# Nanobody mutations against a bacterial DUF4258 protein

The target was a bacterial protein containing a DUF4258 domain. Its binding site combined a helical surface of hydrophobic and charged residues with neighbouring strands and loops. The binder was a 121-residue nanobody (VHH).

Target sequence: MKLIYRKHAIIRMFERGIRDEDIRWVLSSGEIISDYPNDSPYPSRLILGWVDKNPIHVLTAQAEDDQMIVITAYRPDSKLWESDFKRKRP

Starting nanobody: DVQLVESGGGLVQAGGSLRLSCAASGFTFDRDLMYWGRQAPGKGREWVSFIDESGTQTAYASSVKGRFTISRDNAKNTLYLQMNNLKPEDTALYYCAKLSRFREYWDMKSWGQGTQVTVSS

This is the structural model for those sequences.
């Protein structure tokens, strides 16, 4: 699996201290919590994973030739997400 | 052949300053995103600072913000890190790295061997 990143995702990763290894862990071990089948140029998915008991969300899409695009990544805000970080608070 | 060669490390007392350099060759330096990372003994790699192609967009880890300044000289194919007010917790192997553009995306593949910075109290 080869990861390629949007520039915005890289900037977010630096600002939030999210490493390449963390992204790989979330993509391999995480849970798909939302699907966006109408996203362009590829359908995308939001994946929740946990690193050192801290939740991380990765928005990703599968591209050609076994490439995975990292569209964005962030540490979800507990004020905006339910305690399981799978659903936004009303 | 992509090569990234760091220099400028050394032993310095707490409160001191160092300027790291990264000489780049084997690629089109002014088209790539660059960053500094570090690794302390027995610890994982940590981001330090990021700079975009032109040097206008930068980012810093919270632990170094206000003390470290990243810059680049595209005419000399060189990346810099000015480190001021150094602390013992800054002790690490510092490495520069590039991200290569691939269409609308970036690929994280290349790192230098690093230069050691040791800060004594």
């Amino acid at each position: 699996m080869k990861l390629i990143y949007r520039k915005h995702a890289i900037i977010r990763m630096f600002e939030r201290g999210i490493r390449d290894e963390d992204i790989r862990w979330v993509l391999s071990s995480g849970e798909i919590i939302s699907d966006y089948p109408n996203d362009s140029p590829y359908p995308s998915r939001l994946i929740l994973g946990w690193v050192d008991k801290n939740p991380i969300h990765v928005l990703t899409a599968q591209a050609e030739d076994d490439q995975m695009i990292v569209i964005t990544a962030y540490r979800p805000d507990s004020k905006l997400w339910e305690s399981d970080f799978k659903r936004k608070r009303p | 052949d992509v090569q990234l060669v760091e220099s400028g490390g050394g032993l310095v007392q707490a409160g001191g300053s160092l300027r790291l350099s990264c000489a780049a060759s084997g690629f089109t330096f002014d088209r790539d995103l660059m960053y500094w990372g570090r690794q302390a003994p027995g610890k994982g790699r940590e981001w330090v600072s990021f700079i975009d192609e032109s040097g206008t967009q930068t980012a810093y880890a919270s632990s170094v913000k206000g003390r470290f300044t990243i810059s680049r000289d595209n005419a000399k194919n060189t990346l810099y890190l000015q480190m001021n007010n150094l602390k013992p917790e800054d002790t690490a192997l510092y490495y520069c790295a590039k991200l290569s553009r691939f269409r609308e995306y970036w690929d994280m593949k290349s790192w230098g061997q690093g230069t050691q910075v040791t800060v004594s109290s």

All structures and effects on binding were computed rather than measured, so they are plausible estimates at best. Each mutant was built on and compared with the best design so far, called the incumbent. Numbering is sequential along each chain and follows no antibody scheme.

## Tyr35 to Met

Binder Tyr35, in CDR1, lay against target Phe14 and was replaced with methionine. The mutant ranked level with the starting design, which remained the incumbent. Met35 still met Phe14, suggesting that this contact did not require an aromatic ring. Binder Met108 lost touch with target Tyr5 and Asp20 at no evident cost.

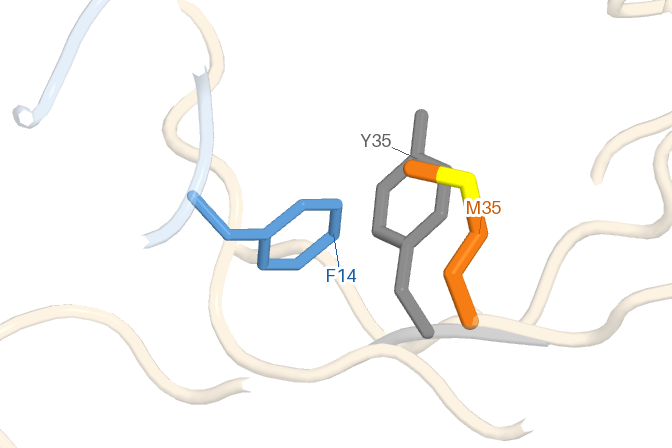
Tyr35 to Met beside target Phe14, with the old side chain gray, the new one orange and the target blue. In every panel, a dashed line is a polar contact in that particular model; a bond that most other predictions lack is treated as absent in the text.

## Asp52 to Trp

In CDR2, Asp52 formed a salt bridge with target Lys7. Tryptophan here underperformed in silico and was dropped. No reliable complex was predicted, perhaps because a bulky neutral ring had replaced one of the lysine's charge partners.

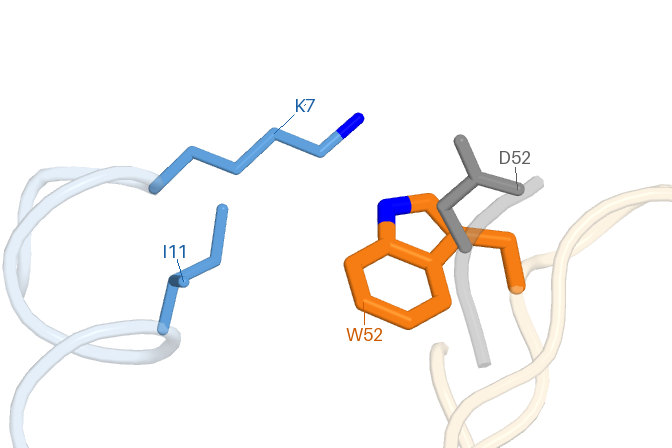
Asp52 to Trp, with target Lys7 and Ile11.

## Leu99 to Phe

Leu99 in CDR3, which touched target Ile10, became phenylalanine. This mutant ranked far better and became the incumbent. Phe99 kept Ile10 and also reached target Tyr5, which binder Met108 no longer touched. The larger ring probably filled the space between the target's helix and strand more completely.

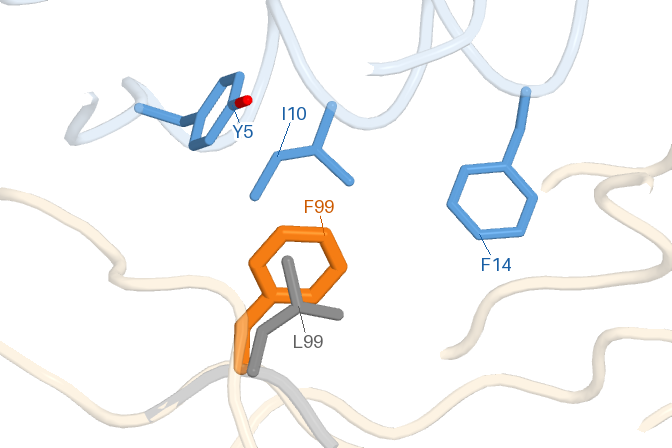
Leu99 to Phe, with target Tyr5, Ile10 and Phe14.

## Leu33 to Asp

Leu33 in CDR1 rested against target Lys7 and was mutated to aspartate. The mutant ranked far worse and was discarded. Its binding arrangement could not be modelled with confidence. Although an acid near lysine looks attractive, leucine may have been covering the lysine's hydrocarbon stem, a role poorly suited to a short, charged side chain.

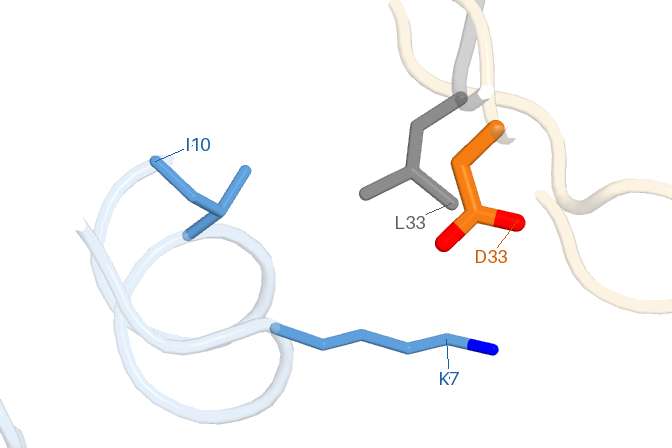
Leu33 to Asp, with target Lys7 and Ile10.

## Phe99 to Val

Binder Phe99, spanning target Tyr5 and Ile10, was changed to valine. The incumbent outperformed this mutant by a wide margin in silico. Val99 retained only Ile10, and binder framework residue Trp47 lost target Met13, Arg19 and its hydrogen bond to the Ile18 backbone. Binder Met108 picked up Tyr5 and Ile10, but apparently could not substitute for the ring.

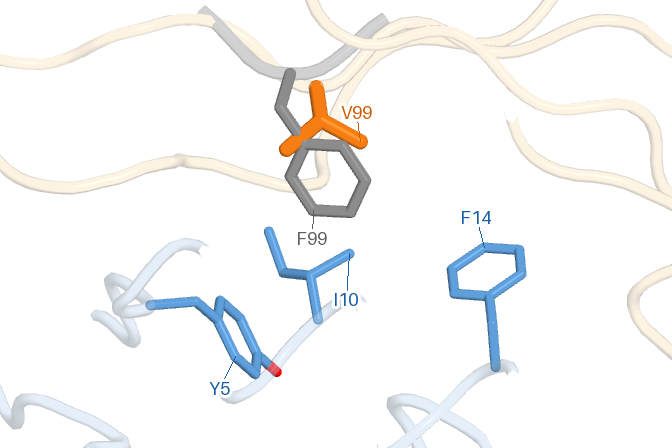
Phe99 to Val, with target Tyr5, Ile10 and Phe14.

## Tyr35 to Leu

Leucine replaced binder Tyr35 next to target Phe14. The ranking hardly moved, and tyrosine was retained. Leu35 kept the contact, as methionine had, so several hydrophobic side chains seemed adequate here. Binder Ala59 also reached Phe14, while Trp47 exchanged target Gly17, Ile18 and Arg19 for Tyr5 and Asp20.

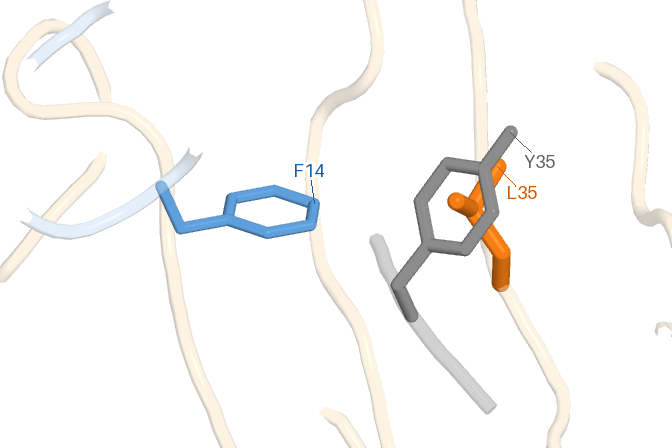
Tyr35 to Leu beside target Phe14.

## Lys109 to Asp

Lys109 in CDR3 held a positive charge close to target Lys2, and mutation to aspartate reversed that charge. The mutant outperformed the incumbent in silico and replaced it. Asp109 made no persistent target contact, so relief of repulsion was a likely cause. Binder Arg103 also gained a salt bridge with target Glu64, and Met108 regained target Tyr5.

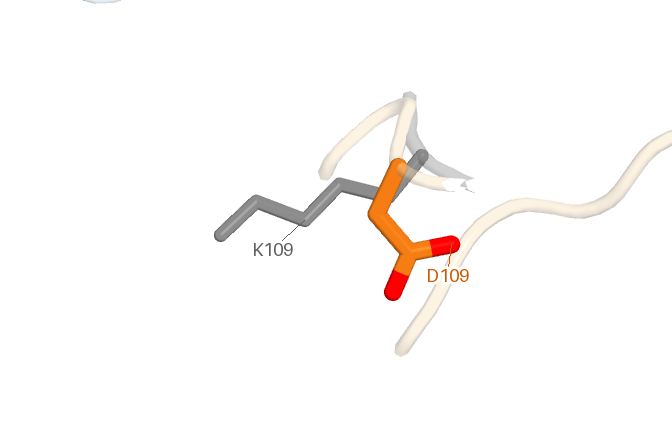
Lys109 to Asp, with no target residue near enough to draw.

## Leu33 to Gln, Phe102 to Trp and Met108 to His

Binder Leu33 touched target Lys7, while in CDR3, Phe102 touched target Ile4 and Gln67 and Met108 touched target Tyr5 and Asp20. They became glutamine, tryptophan and histidine, respectively. The combination ranked far worse and was not kept.

Gln33 and Trp102 preserved their predecessors' partners, but His108 only grazed Asp20, and binder Trp47 traded target Gly17 for Asp20. Greater polarity at positions 33 and 108 may have impaired packing, although this mutant could not separate the mutations.

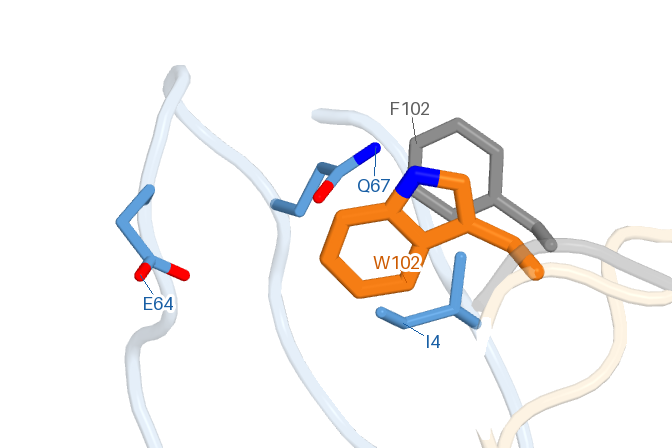
Phe102 to Trp, with target Ile4, Glu64 and Gln67.

## Phe102 to Ile

Binder Phe102, lying against target Ile4 and Gln67, was next changed to isoleucine. The mutant ranked about the same, leaving the incumbent in place. Ile102 only brushed Ile4, binder Arg103 lost its bridge to target Glu64, and Met108 lost target Tyr5. None of these contacts therefore appeared essential.

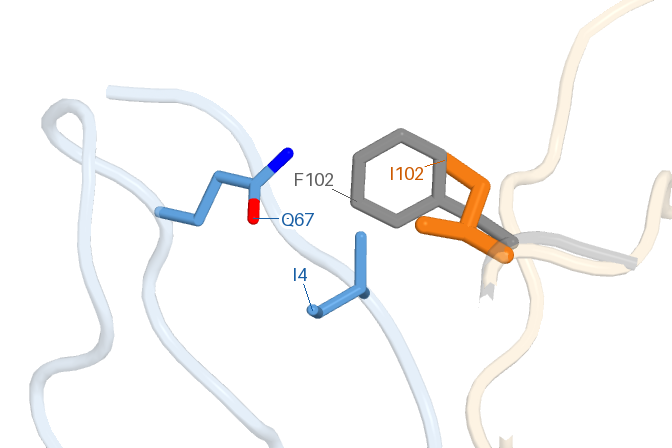
Phe102 to Ile, with target Ile4 and Gln67.

## Phe102 to Val

Valine, smaller still, replaced the same ring beside target Ile4 and Gln67. This mutant performed comparably in silico and was not adopted. Val102 made marginal contact with Gln67, the binder's Arg103 bridge disappeared, and binder Asp107 settled against target Lys2. Bulk at position 102 seemed to matter little.

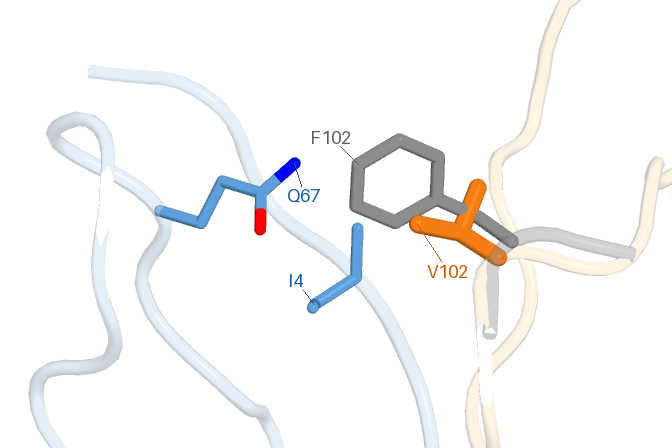
Phe102 to Val, with target Ile4 and Gln67.

## Phe102 to Trp

Tryptophan was then introduced alone at binder Phe102, the neighbour of target Ile4 and Gln67. The result was a near tie in ranking, and phenylalanine stayed. Trp102 held both partners, although binder Met108 lost target Tyr5. This tolerance suggested that the earlier triple mutant had suffered from Gln33, His108 or the combination.

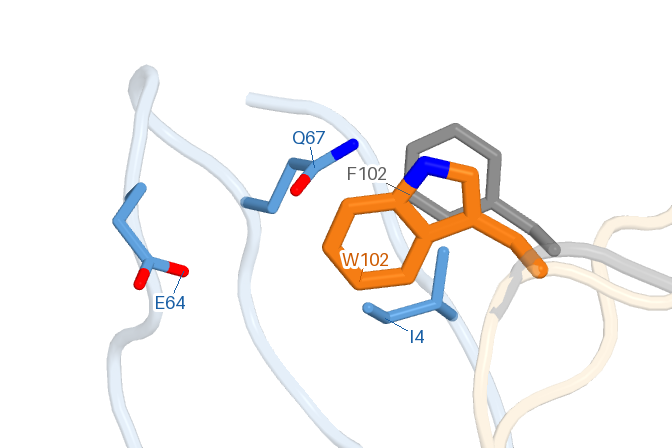
Phe102 to Trp, with target Ile4, Glu64 and Gln67.

## Phe50 to Tyr

Phe50 in CDR2 covered Ile10, Ile11 and Phe14 on the target helix. Adding a hydroxyl to make tyrosine left the ranking essentially unchanged, and the incumbent stood. Tyr50 covered the same patch, probably because the ring did the packing in both cases. Binder Gln57 gained target Ile11, while Asp52 lost its salt bridge with target Lys7.

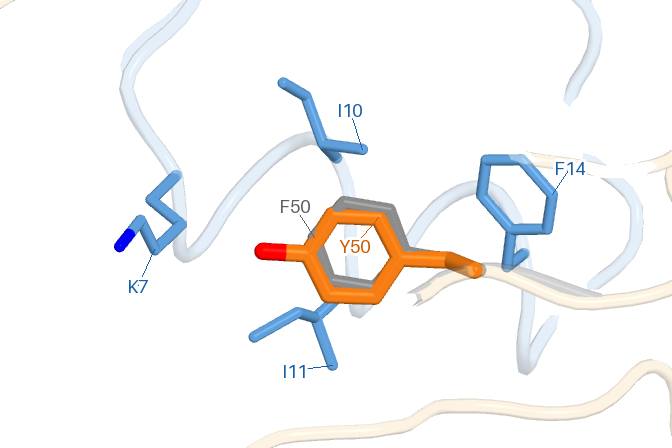
Phe50 to Tyr, with target Lys7, Ile10, Ile11 and Phe14.

## Leu33 to Glu, Arg103 to Gln and Trp106 to Val

Glutamate replaced binder Leu33 beside target Lys7, and glutamine replaced Arg103, the partner of target Glu64. Valine replaced CDR3 residue Trp106, which lay against target Lys7 and Ile10 and shared a backbone hydrogen bond with target Tyr5. The mutant underperformed heavily in silico and was rejected.

No dependable pose emerged to explain the loss. An acid at position 33 had already fared badly, and removing the large Trp106 ring may have contributed, but neither effect was isolated here.

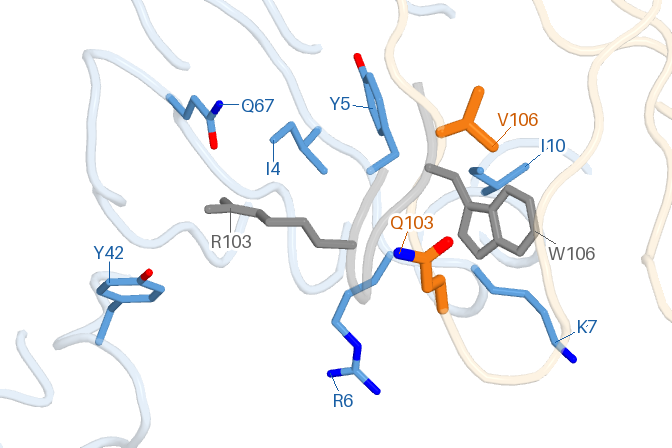
Trp106 to Val and Arg103 to Gln, with target residues including Tyr5, Lys7 and Ile10.

## Ala59 to Ile

Ala59 in CDR2, in contact with target Ile11, was enlarged to isoleucine. The mutant ranked worse, so alanine remained. Ile59 reached target Phe14 and Glu15 as well as Ile11, but the binder lost the Asp52 bridge to target Lys7 and its contacts from Trp47 to target Gly17 and Phe102 to target Gln67. The added bulk may have shifted how the nanobody sat.

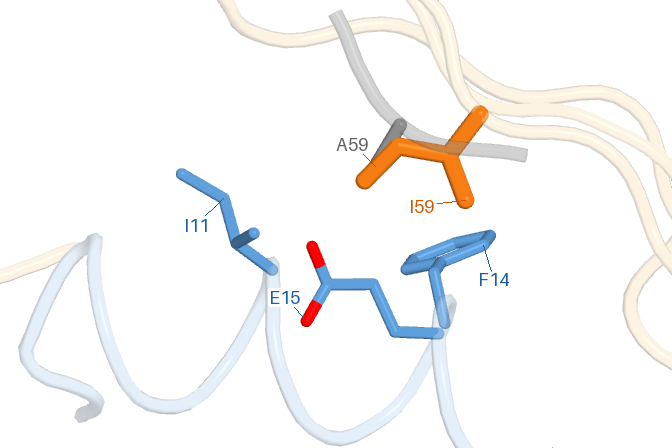
Ala59 to Ile, with target Ile11, Phe14 and Glu15.

## Phe102 to Leu, Trp106 to Tyr and Met108 to Glu

Within CDR3, leucine replaced Phe102 (beside target Ile4 and Gln67), tyrosine replaced Trp106 (beside target Tyr5, Lys7 and Ile10), and glutamate replaced Met108 (beside target Tyr5 and Asp20). Together they ranked far worse and were set aside.

Tyr106 kept the backbone hydrogen bond and packing partners, whereas Leu102 only skimmed Ile4 and Glu108 scarcely reached target Lys2. The binder also lost its Arg103 bridge and the Trp47 contact with target Gly17. An acid near Asp20 or a smaller ring at position 106 could each have been costly.

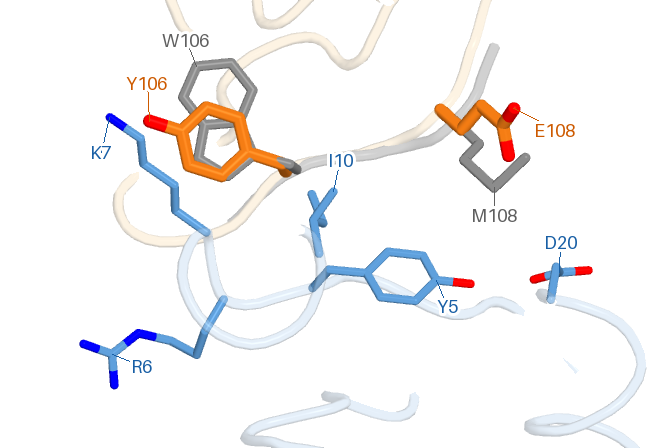
Trp106 to Tyr and Met108 to Glu, with target residues including Tyr5, Lys7, Ile10 and Asp20.

## Phe99 to Met

Methionine took the place of binder Phe99 against target Tyr5 and Ile10. In silico, the mutant greatly underperformed the incumbent, which was retained. Met99 touched only Ile10, while binder Gln57 gained target Ile11 and Trp47 lost target Gly17. Leucine, valine and methionine had all missed Tyr5, suggesting that this position needed the reach and flat face of a ring as well as hydrophobicity.

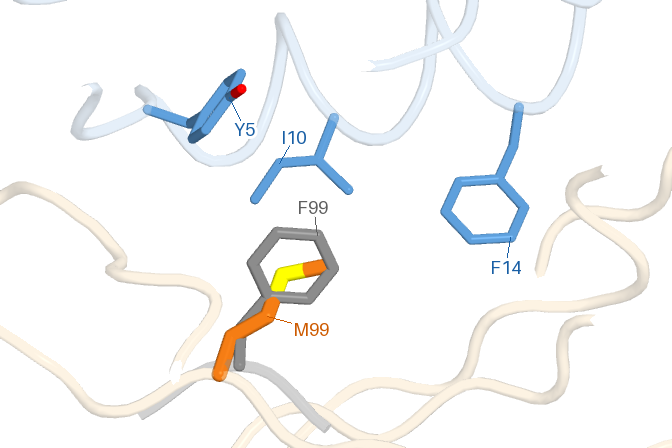
Phe99 to Met, with target Tyr5, Ile10 and Phe14.

## Asp30 to Ser, Thr56 to Ser and Asp107 to Arg

Asp30 in CDR1 and Thr56 in CDR2, neither in stable contact with the target, both became serine. Asp107 in CDR3, which formed a salt bridge with target Lys2, became arginine. The mutant ranked better, and all three mutations were carried forward.

The serines made no lasting contact either, and Arg107 lightly touched target Leu3, Ile4 and Gln67. Binder Gln57 gained target Ile11, while Met108 lost target Tyr5. These contacts did not readily explain the gain, and no single mutation could be credited.

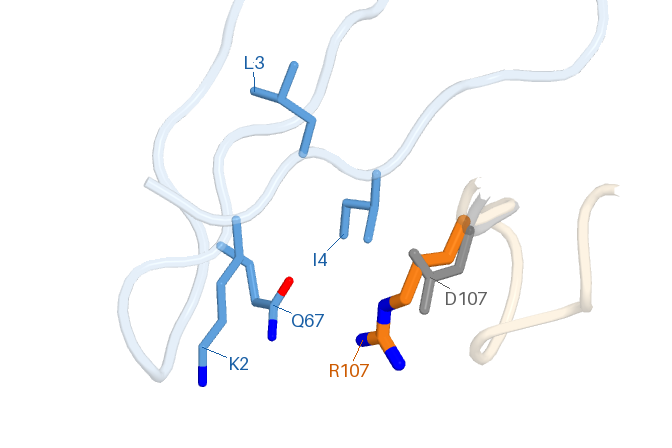
Asp107 to Arg, with target Lys2, Leu3, Ile4 and Gln67.

## Tyr35 to Met, Ala59 to Ser and Trp106 to Met

Methionines replaced binder Tyr35, on target Phe14, and Trp106, on target Tyr5, Lys7 and Ile10. Serine replaced Ala59 beside target Ile11. This mutant ranked far below the incumbent and went no further.

Met35 barely reached Phe14, which Ser59 now touched. Met106 kept Ile10 and the backbone bond to Tyr5 but lost Lys7, and binder Trp47 gave up target Gly17, Ile18 and Arg19 for Asp20. Since Met35 alone had been tolerated in the starting design, loss of the Trp106 ring was a plausible but unproven cause.

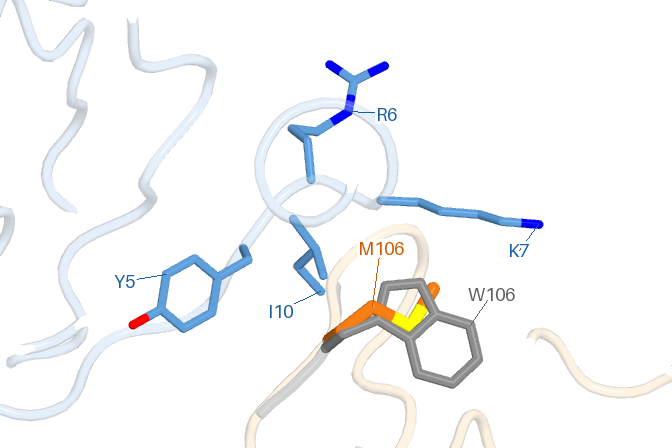
Trp106 to Met, with target Tyr5, Arg6, Lys7 and Ile10.

## Ala59 to Trp

Binder Ala59, next to target Ile11, was mutated to tryptophan. The mutant underperformed in silico and was not retained. Trp59 touched target Ile11 and Phe14, and binder Arg107 gained a hydrogen bond to target Gln67. However, binder Trp47, Phe50 and Asp52 lost packing against target Met13, Ile11 and Lys7, respectively. As with isoleucine, a larger residue seemed to win contacts at the expense of others.

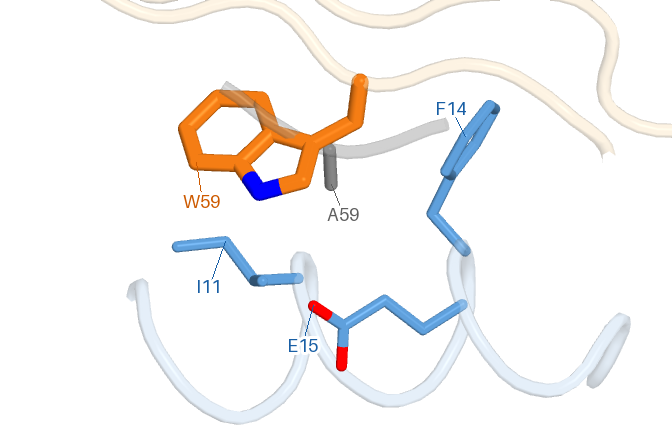
Ala59 to Trp, with target Ile11, Phe14 and Glu15.

## The final design

The best design carried Asp30 to Ser, Thr56 to Ser, Leu99 to Phe, Asp107 to Arg and Lys109 to Asp. It ranked far better than the starting nanobody, and its interface was predicted with confidence.

Final sequence: DVQLVESGGGLVQAGGSLRLSCAASGFTFSRDLMYWGRQAPGKGREWVSFIDESGSQTAYASSVKGRFTISRDNAKNTLYLQMNNLKPEDTALYYCAKFSRFREYWRMDSWGQGTQVTVSS

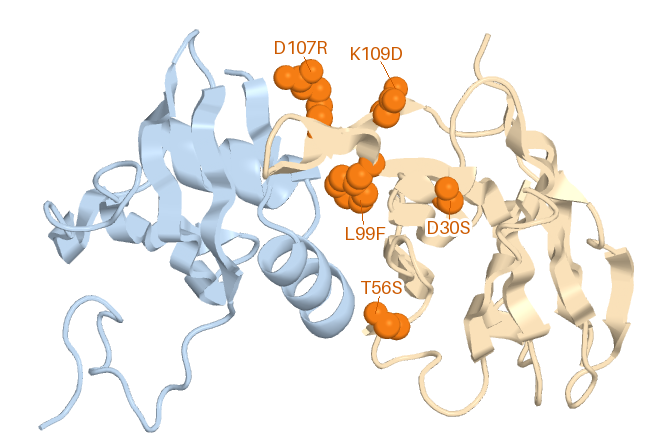
The final complex, with the target pale blue, the binder pale orange and side chains that differ from the start as orange spheres.

## What the predictions favored

The predictions favored aromatic coverage of the target's helix and adjoining strand. The clearest preference was for binder Phe99, spanning target Tyr5 and Ile10. Around it, Phe50 covered target Ile10, Ile11 and Phe14, and Trp106 lay on target Lys7 and Ile10 while pairing with the Tyr5 backbone. Binder Trp47 and Tyr105, never varied, extended the interface toward target Arg19 and Ile69, respectively.

Target Lys7 was flanked by hydrophobic Leu33 and acidic Asp52 and Glu53 from the binder. Near target Lys2, aspartate was preferred to lysine at binder position 109, although the salt bridge from position 107 was dispensable. Binder positions 35 and 102 accepted various hydrophobic residues, and position 50 accepted tyrosine.

The binder changes to avoid, by these predictions, were an aliphatic residue at 99, an acid at 33, tryptophan at 52 and bulk at 59. Trp106 and Met108 also seemed best retained, though their replacements were tested only alongside other mutations.